The starting design is an 85-residue helical minibinder that lies against a 4Fe-4S ferredoxin from Clostridia, meeting it with its second and third helices.

Target sequence: MVPPKKNFKWSYLIEASKCKNCATCWLECRDDAIYVEDNANYAIDQDKCQRCARCYNACPVEAIQRVPFEAAS

Starting binder sequence: SMEEKLITEIVREVGKEMREEIEKLAKELGKDEDKLKKEADIIHKNHLERIFKKYKFSKKQRKKLGLRMADKLEEIFEEVVKENN

This is the structural model for those sequences.
């Protein structure tokens, strides 16, 4: 069986202290990986995320941090 | 510029709509601020999605609009919570 295409270099994490809840990352995500936690913070579901970087590039306040893929796993 | 005027007008008009929706929710949800904030975030996302589909903004303009709408939402939320208490 061929493994999924999971040769990601990077993972993405939302730094809640910088986030303005502006929804741009939420609207850019095509994998439905952005969600709102019970404390109203935005978060990225690492299982759904395909590491396309759209959210990272869209964030107007640079609240999304790029980390090595292994560091977020 | 005409684009800056359009963005300003969108923030003003959508802000009025969001405020009305959030005020109604606050009456229904009472003093559960966290739930109200989550619902307000959903309201904001839906309006912004509609606006991004209606207009052909550049990526830079989408960032600017997103931030300005978020600032408006925060203002609305704070005012509604204060009034609801």
């Amino acid at each position: 069986m061929v493994p999924p295409k999971k040769n990601f270099k990077w993972s993405y994490l939302i730094e809640a202290s910088k986030c303005k809840n502006c929804a741009t990352c939420w609207l850019e995500c095509r994998d439905d990986a952005i969600y709102v936690e019970d404390n109203a913070n935005y978060a990225i579901d690492q299982d759904k995320c395909q590491r396309c970087a759209r959210c990272y590039n869209a964030c107007p306040v640079e609240a999304i941090q790029r980390v090595p893929f292994e560091a977020a796993s | 510029s005409m684009e800056e005027k359009l963005i300003t007008e969108i923030v003003r008009e959508v802000g009025k709509e969001m405020r009305e929706e959030i005020e109604k929710l606050a009456k229904e949800l009472g003093k559960d601020e966290d739930k109200l904030k989550k619902e307000a975030d959903i309201i904001h996302k839906n309006h912004l999605e509609r606006i991004f589909k209606k207009y052909k903004f550049s990526k830079k303009q989408r960032k600017k609009l997103g931030l300005r709408m978020a600032d408006k939402l925060e203002e609305i939320f704070e005012e509604v919570v204060k009034e609801n208490n």

Along binder helix 2, Lys37, Lys38, Asp41 and His44 face the target's stretch from Val36 to Ala40 and its loop at Asn21 and Cys22, while binder Lys45, Leu48, Glu49 and Phe52 gather around target Leu27. From helix 3, Arg62 pairs with target Glu28, Lys63 hydrogen-bonds to the backbone of target Asn57, and Leu67 and Ala70 rest on target loops.

All structures and binding outcomes here are computed, not measured in the laboratory. Each mutant is made from, and compared with, the best design so far, called the incumbent; edits are always to the binder.

## Lys45→Thr

Lys45, in helix 2, lies across target Ala23, Trp26 and Leu27. The threonine mutant is predicted to bind far less tightly than the incumbent and is discarded. It has no reliable modelled placement, but a short, branched side chain probably cannot cover the hydrophobic patch that lysine's long carbon chain spans.

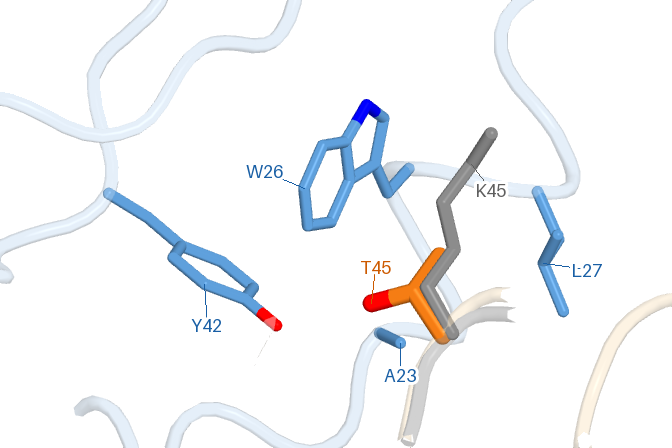
Lys45→Thr laid onto the earlier design's pose, with the old side chain gray, the new one orange and target Ala23, Trp26, Leu27 and Tyr42 blue. Only one of the repeated predictions is pictured each time, with dashes for its possible hydrogen bonds; only those that persist from model to model count as bonds in the text.

## Lys37→Glu and Glu49→Gln

In helix 2, Lys37 touches target Ala40 and Glu49 touches target Leu27. Together the edits are predicted to be strongly unfavorable for binding, and neither is kept. The mutant's position on the target is uncertain. Reversing a charge near target Glu37 and Asp38 may cause repulsion, although the two edits cannot be separated.

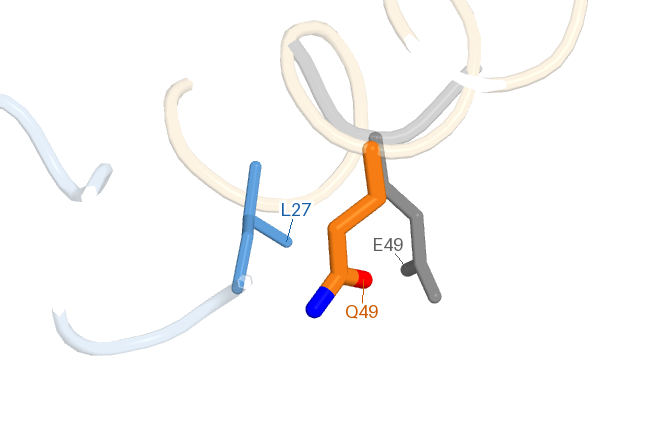
Glu49→Gln laid onto the earlier design's pose, beside target Leu27.

## Arg62→Gln

Arg62, in helix 3, forms a salt bridge with target Glu28. Relative to the incumbent, glutamine is expected to make a much poorer binder, so arginine stays. Gln62 only grazes Glu28, and a new hydrogen bond from binder His44 to the backbone of target Asn21 does not compensate. The lost charge pair is the likely cause.

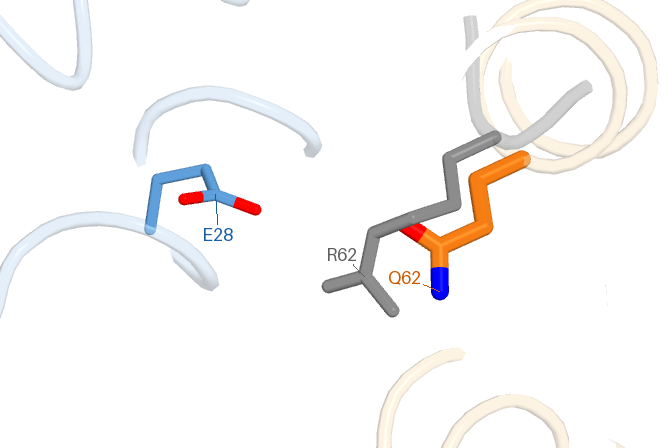
Arg62→Gln beside target Glu28.

## Leu67→Lys

Leu67, in helix 3, rests against target loop residues Lys20 and Pro60. For lysine the prediction is far worse binding, and the edit is dropped. No dependable arrangement of the complex emerges; plausibly, the edit sacrifices hydrophobic packing while bringing a positive charge close to target Lys20.

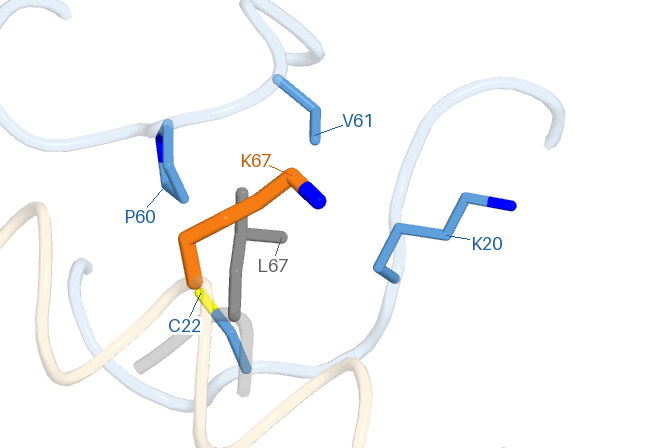
Leu67→Lys with target Lys20, Cys22, Pro60 and Val61.

## Lys37→Ser and Lys38→Tyr

In helix 2, Lys37 contacts target Ala40, while Lys38 lies against target Val36 and Glu37 and forms a salt bridge with target Asp38. The computed verdict is neutral, so the starting design remains the incumbent.

Ser37 scarcely reaches Ala40, and Tyr38 retains only the Val36 contact. Elsewhere, binder Asp41 now meets target Val36, and binder Ile42 meets target Trp26. This added packing may offset the missing salt bridge.

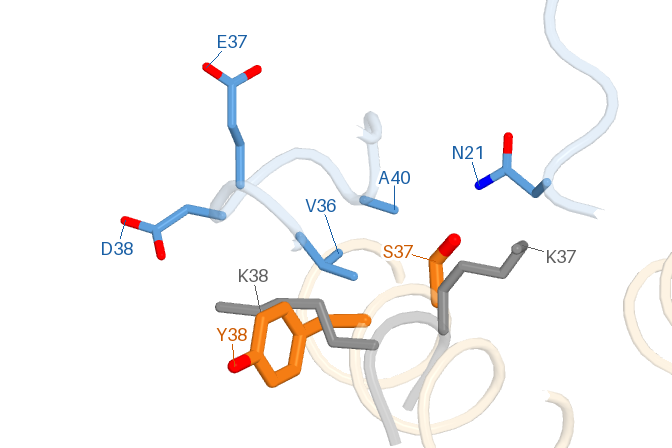
Lys37→Ser and Lys38→Tyr with target Asn21, Val36, Glu37, Asp38 and Ala40.

## Asp34→Leu

Asp34, in helix 2, makes only glancing contact with target Asp38. With leucine, predicted engagement of the target improves, and this mutant becomes the incumbent. Leu34 settles against Asn39 in the same target loop. The benefit may come from that packing, from removing a negative charge near another, or from leucine's greater preference for a helix.

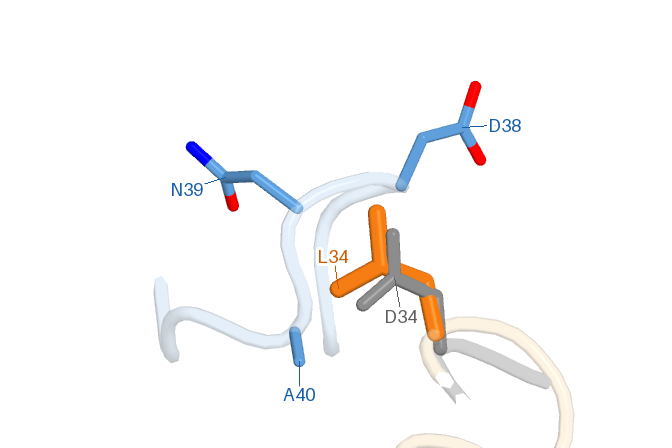
Asp34→Leu with target Asp38, Asn39 and Ala40.

## Ile42→Pro

Ile42 sits within helix 2 and just brushes target Trp26. The proline mutant is expected to bind far less tightly than the incumbent and is set aside. Pro42 touches Trp26 just as lightly, so the contacts do not explain the loss. Proline lacks the backbone amide hydrogen that a helix needs, and it probably destabilizes the helix bearing much of the interface.

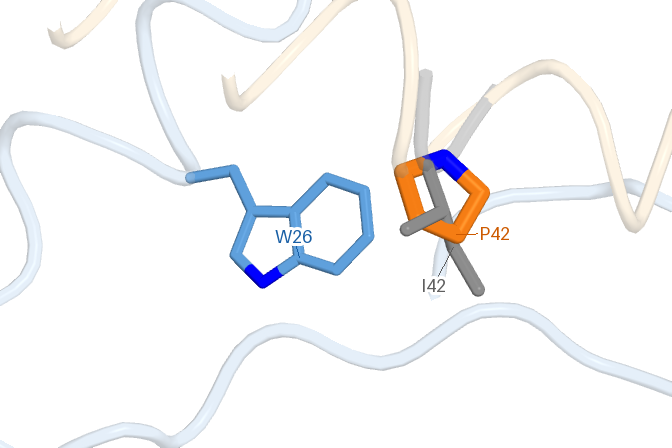
Ile42→Pro beside target Trp26.

## Ala70→Trp

Ala70, in helix 3, sets its methyl group against target Cys22. Tryptophan is modelled as highly unfavorable for binding, and alanine is retained.

Trp70 spreads over target Lys20, Asn21 and Cys22 and hydrogen-bonds to the Lys20 backbone, but binder His44 loses the hydrogen bond it makes to the Cys22 backbone in the incumbent. Despite its extra contacts, the large ring appears to disturb how this loop seats against the binder.

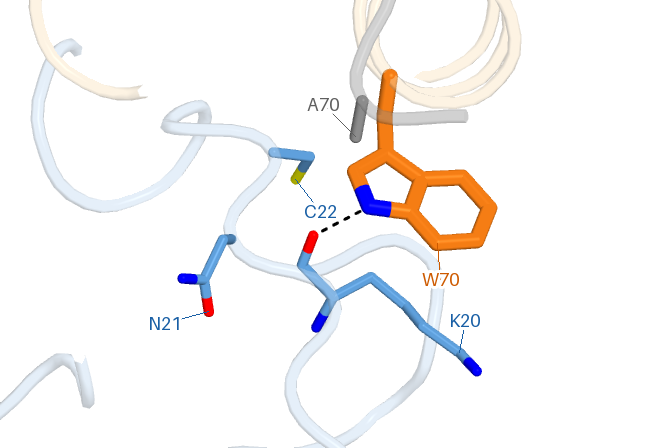
Ala70→Trp with target Lys20, Asn21 and Cys22.

## Asp41→Leu and Lys59→Leu

Asp41, in helix 2, hydrogen-bonds to target Asn21, whereas Lys59, in helix 3, has no consistent partner on the target. Relative to the incumbent, the two leucines are predicted to make a better binder, and both are carried forward with Leu34.

Leu41 nestles among target Asn21, Val36, Ala40 and Tyr42, Leu59 reaches target Ala58, and binder His44 gains a hydrogen bond to the Asn21 backbone. Each edit removes a charge near largely nonpolar surface, which probably makes that surface easier to bury, but neither can be credited alone.

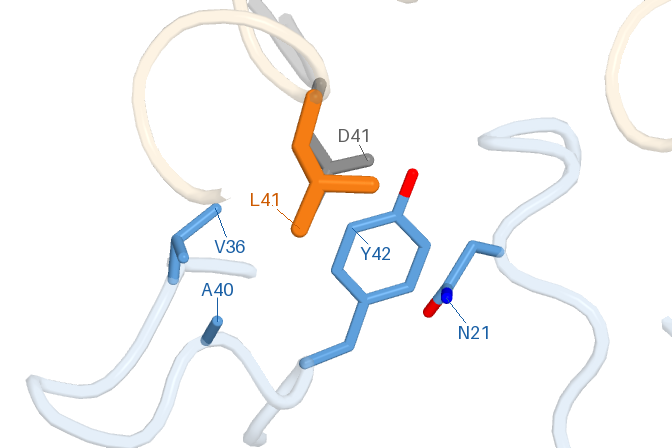
Asp41→Leu with target Asn21, Val36, Ala40 and Tyr42.

## Leu48→Phe

Leu48 belongs to the helix 2 cluster around target Leu27. For phenylalanine the prediction is worse binding, so leucine stays. Phe48 keeps the Leu27 contact and adds target Ala23, and thus no lost contact accounts for the result. The rigid ring may simply fit this space less comfortably.

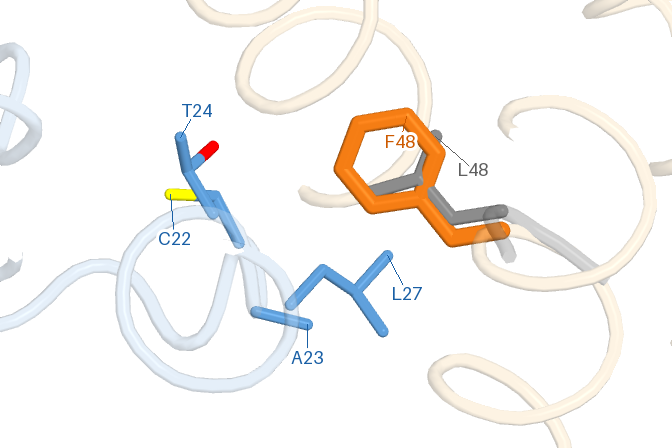
Leu48→Phe with target Cys22, Ala23, Thr24 and Leu27.

## Ile7→Met and Glu9→Lys

Ile7 and Glu9 lie in helix 1, with no lasting contact to the target. The computed verdict on the pair is neutral, and the incumbent stands. Neither new side chain engages the target, which presumably explains why even a charge reversal is tolerated.

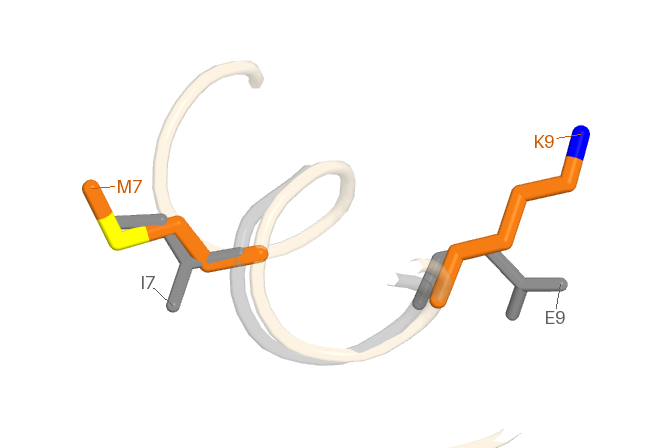
Ile7→Met and Glu9→Lys, with no target residue near enough to draw.

## Leu41→Asn and His44→Leu

In helix 2, Leu41 contacts target Asn21, Val36, Ala40 and Tyr42, and His44 hydrogen-bonds to the backbone of target Asn21 and Cys22. Predicted engagement after both edits is comparable to that of the incumbent, which is retained.

Asn41 stays against Asn21 and Tyr42 and hydrogen-bonds to the Ala40 backbone. Leu44 leans on Cys22, while binder Leu48 loses touch with target Leu27. The edited positions seem to trade polar and nonpolar roles with little net effect, suggesting that position 41 need not be hydrophobic, at least alongside Leu44.

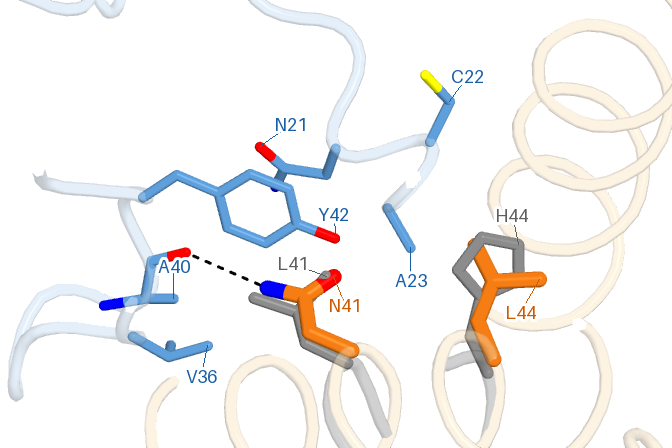
Leu41→Asn and His44→Leu with target Asn21, Cys22, Ala23, Val36, Ala40 and Tyr42.

## Leu34→His and Arg62→Tyr

Leu34, in helix 2, rests on target Asn39, and Arg62, in helix 3, pairs with target Glu28. The double mutant is predicted to bind far less tightly than the incumbent and is discarded.

His34 still meets Asn39, but Tyr62 forms no salt bridge and only skims target Thr24. Binder Lys38 also loses its packing against target Asp38 and Ala40, as does binder Leu59 against target Ala58. Given the result for Arg62→Gln, losing arginine is the likelier cause, though histidine may contribute.

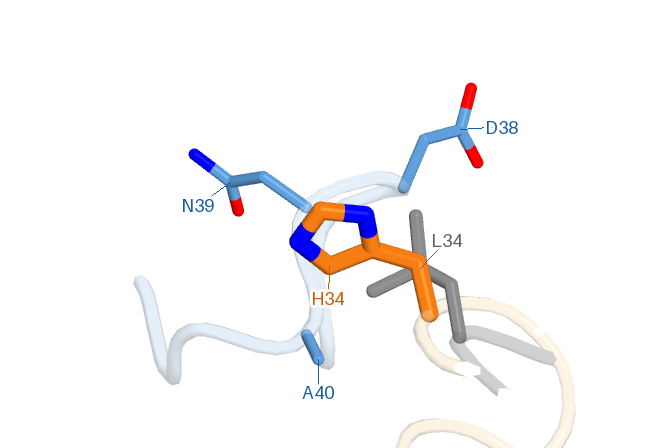
Leu34→His with target Asp38, Asn39 and Ala40.

## Glu74→Phe

Glu74, in helix 3, has no regular contact with the target. Phenylalanine is modelled as neutral for binding and is not adopted. The ring finds no steady partner either, so the added hydrophobic surface apparently goes unused.

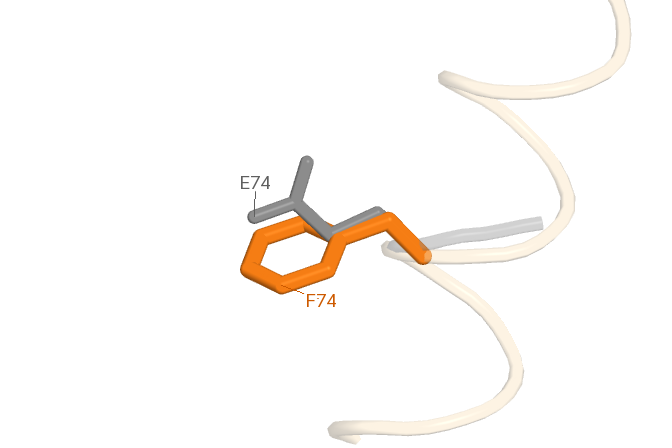
Glu74→Phe, with no target residue close enough to show.

## Thr8→Ala

Thr8 lies in helix 1, outside the interface. Relative to the incumbent, alanine is expected to give an equivalent binder, and threonine stays. Ala8 likewise remains clear of the target, the probable reason that little changes.

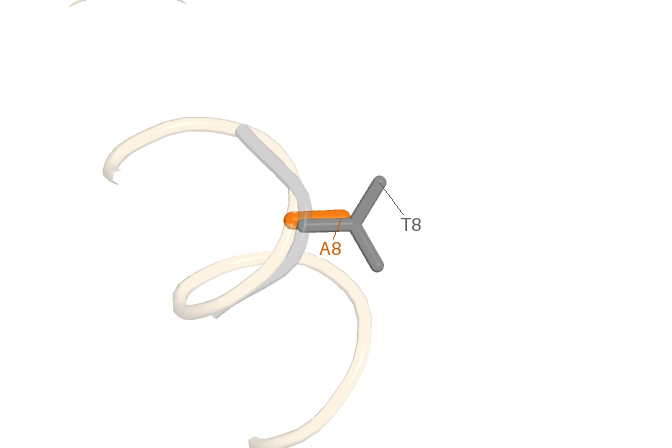
Thr8→Ala, with no target residue in drawing range.

## Ala70→Phe

Ala70, in helix 3, still sits against target Cys22. For phenylalanine the prediction is worse binding, and the edit is dropped. Phe70 contacts target Lys20 and Asn21 instead, while binder Leu41 parts from target Tyr42 and binder His44 loses its hydrogen bond to the Asn21 backbone. As with tryptophan, bulk here seems to compromise the contacts of helix 2.

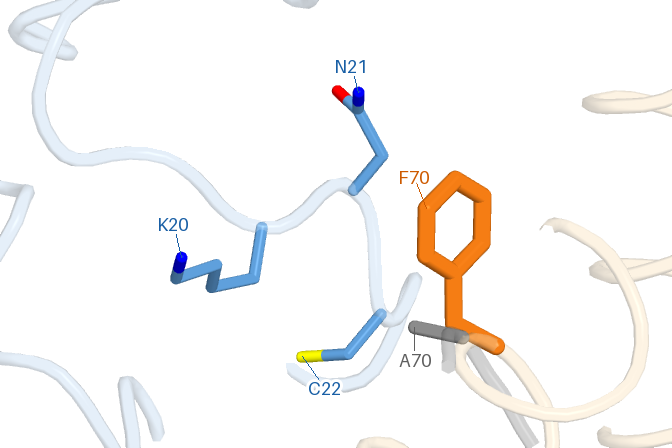
Ala70→Phe with target Lys20, Asn21 and Cys22.

## Lys72→Glu

Lys72, in helix 3, makes no sustained contact with the target. The computed verdict on glutamate is neutral, leaving the incumbent in place. Glu72 is also unengaged, so the charge at this position probably matters little to the interface.

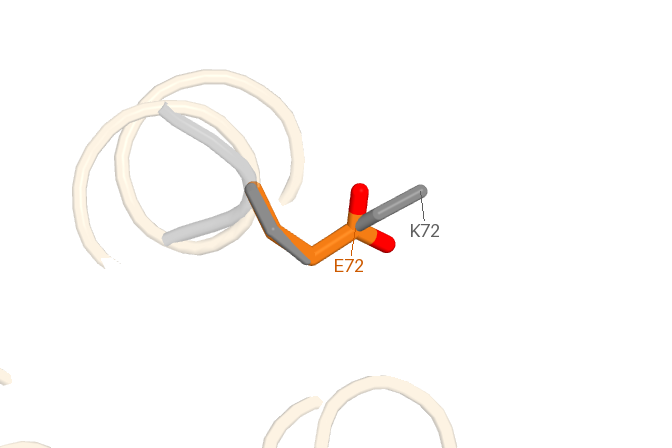
Lys72→Glu, with no target residue near enough to appear.

## The final design and the target's preferences

The best design carries Asp34→Leu, Asp41→Leu and Lys59→Leu. It is predicted to bind far better than the starting design, and its interface is modelled with confidence.

Final binder sequence: SMEEKLITEIVREVGKEMREEIEKLAKELGKDELKLKKEALIIHKNHLERIFKKYKFSLKQRKKLGLRMADKLEEIFEEVVKENN

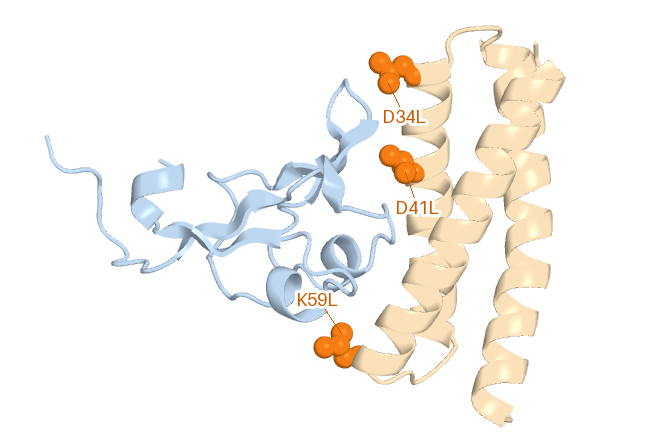
The whole final complex, with the target pale blue, the binder pale orange and the side chains that differ from the start as orange spheres.

The predictions favor a binder that surrounds target Leu27 with Lys45, Leu48, Glu49 and Phe52, preferring the long lysine to threonine at 45 and leucine to phenylalanine at 48. They also favor arginine at 62, paired with target Glu28; leucine at 67, against target Lys20 and Pro60; and a small side chain at 70, next to target Cys22. Binder Lys63 contacts target Asn57, Ala58 and Pro60, although it, like Phe52, is untested.

Predicted gains come from replacing charged residues with leucine where it can reach the target: at 34, against target Asn39, and jointly at 41 and 59, against the target's Val36 and Tyr42 patch and its Ala58. Binder positions 41 and 44 do about equally well as Leu41 with His44 or Asn41 with Leu44, each pairing combining nonpolar packing with hydrogen bonding to the target backbone. The Lys38 salt bridge appears replaceable, and the edits at positions 7, 8, 9, 72 and 74 make little difference.

The predictions argue against proline within helix 2, aromatic bulk at 48 or 70, lysine at 67, the combination of Lys37→Glu with Glu49→Gln, and giving up the salt bridge from binder Arg62 to target Glu28.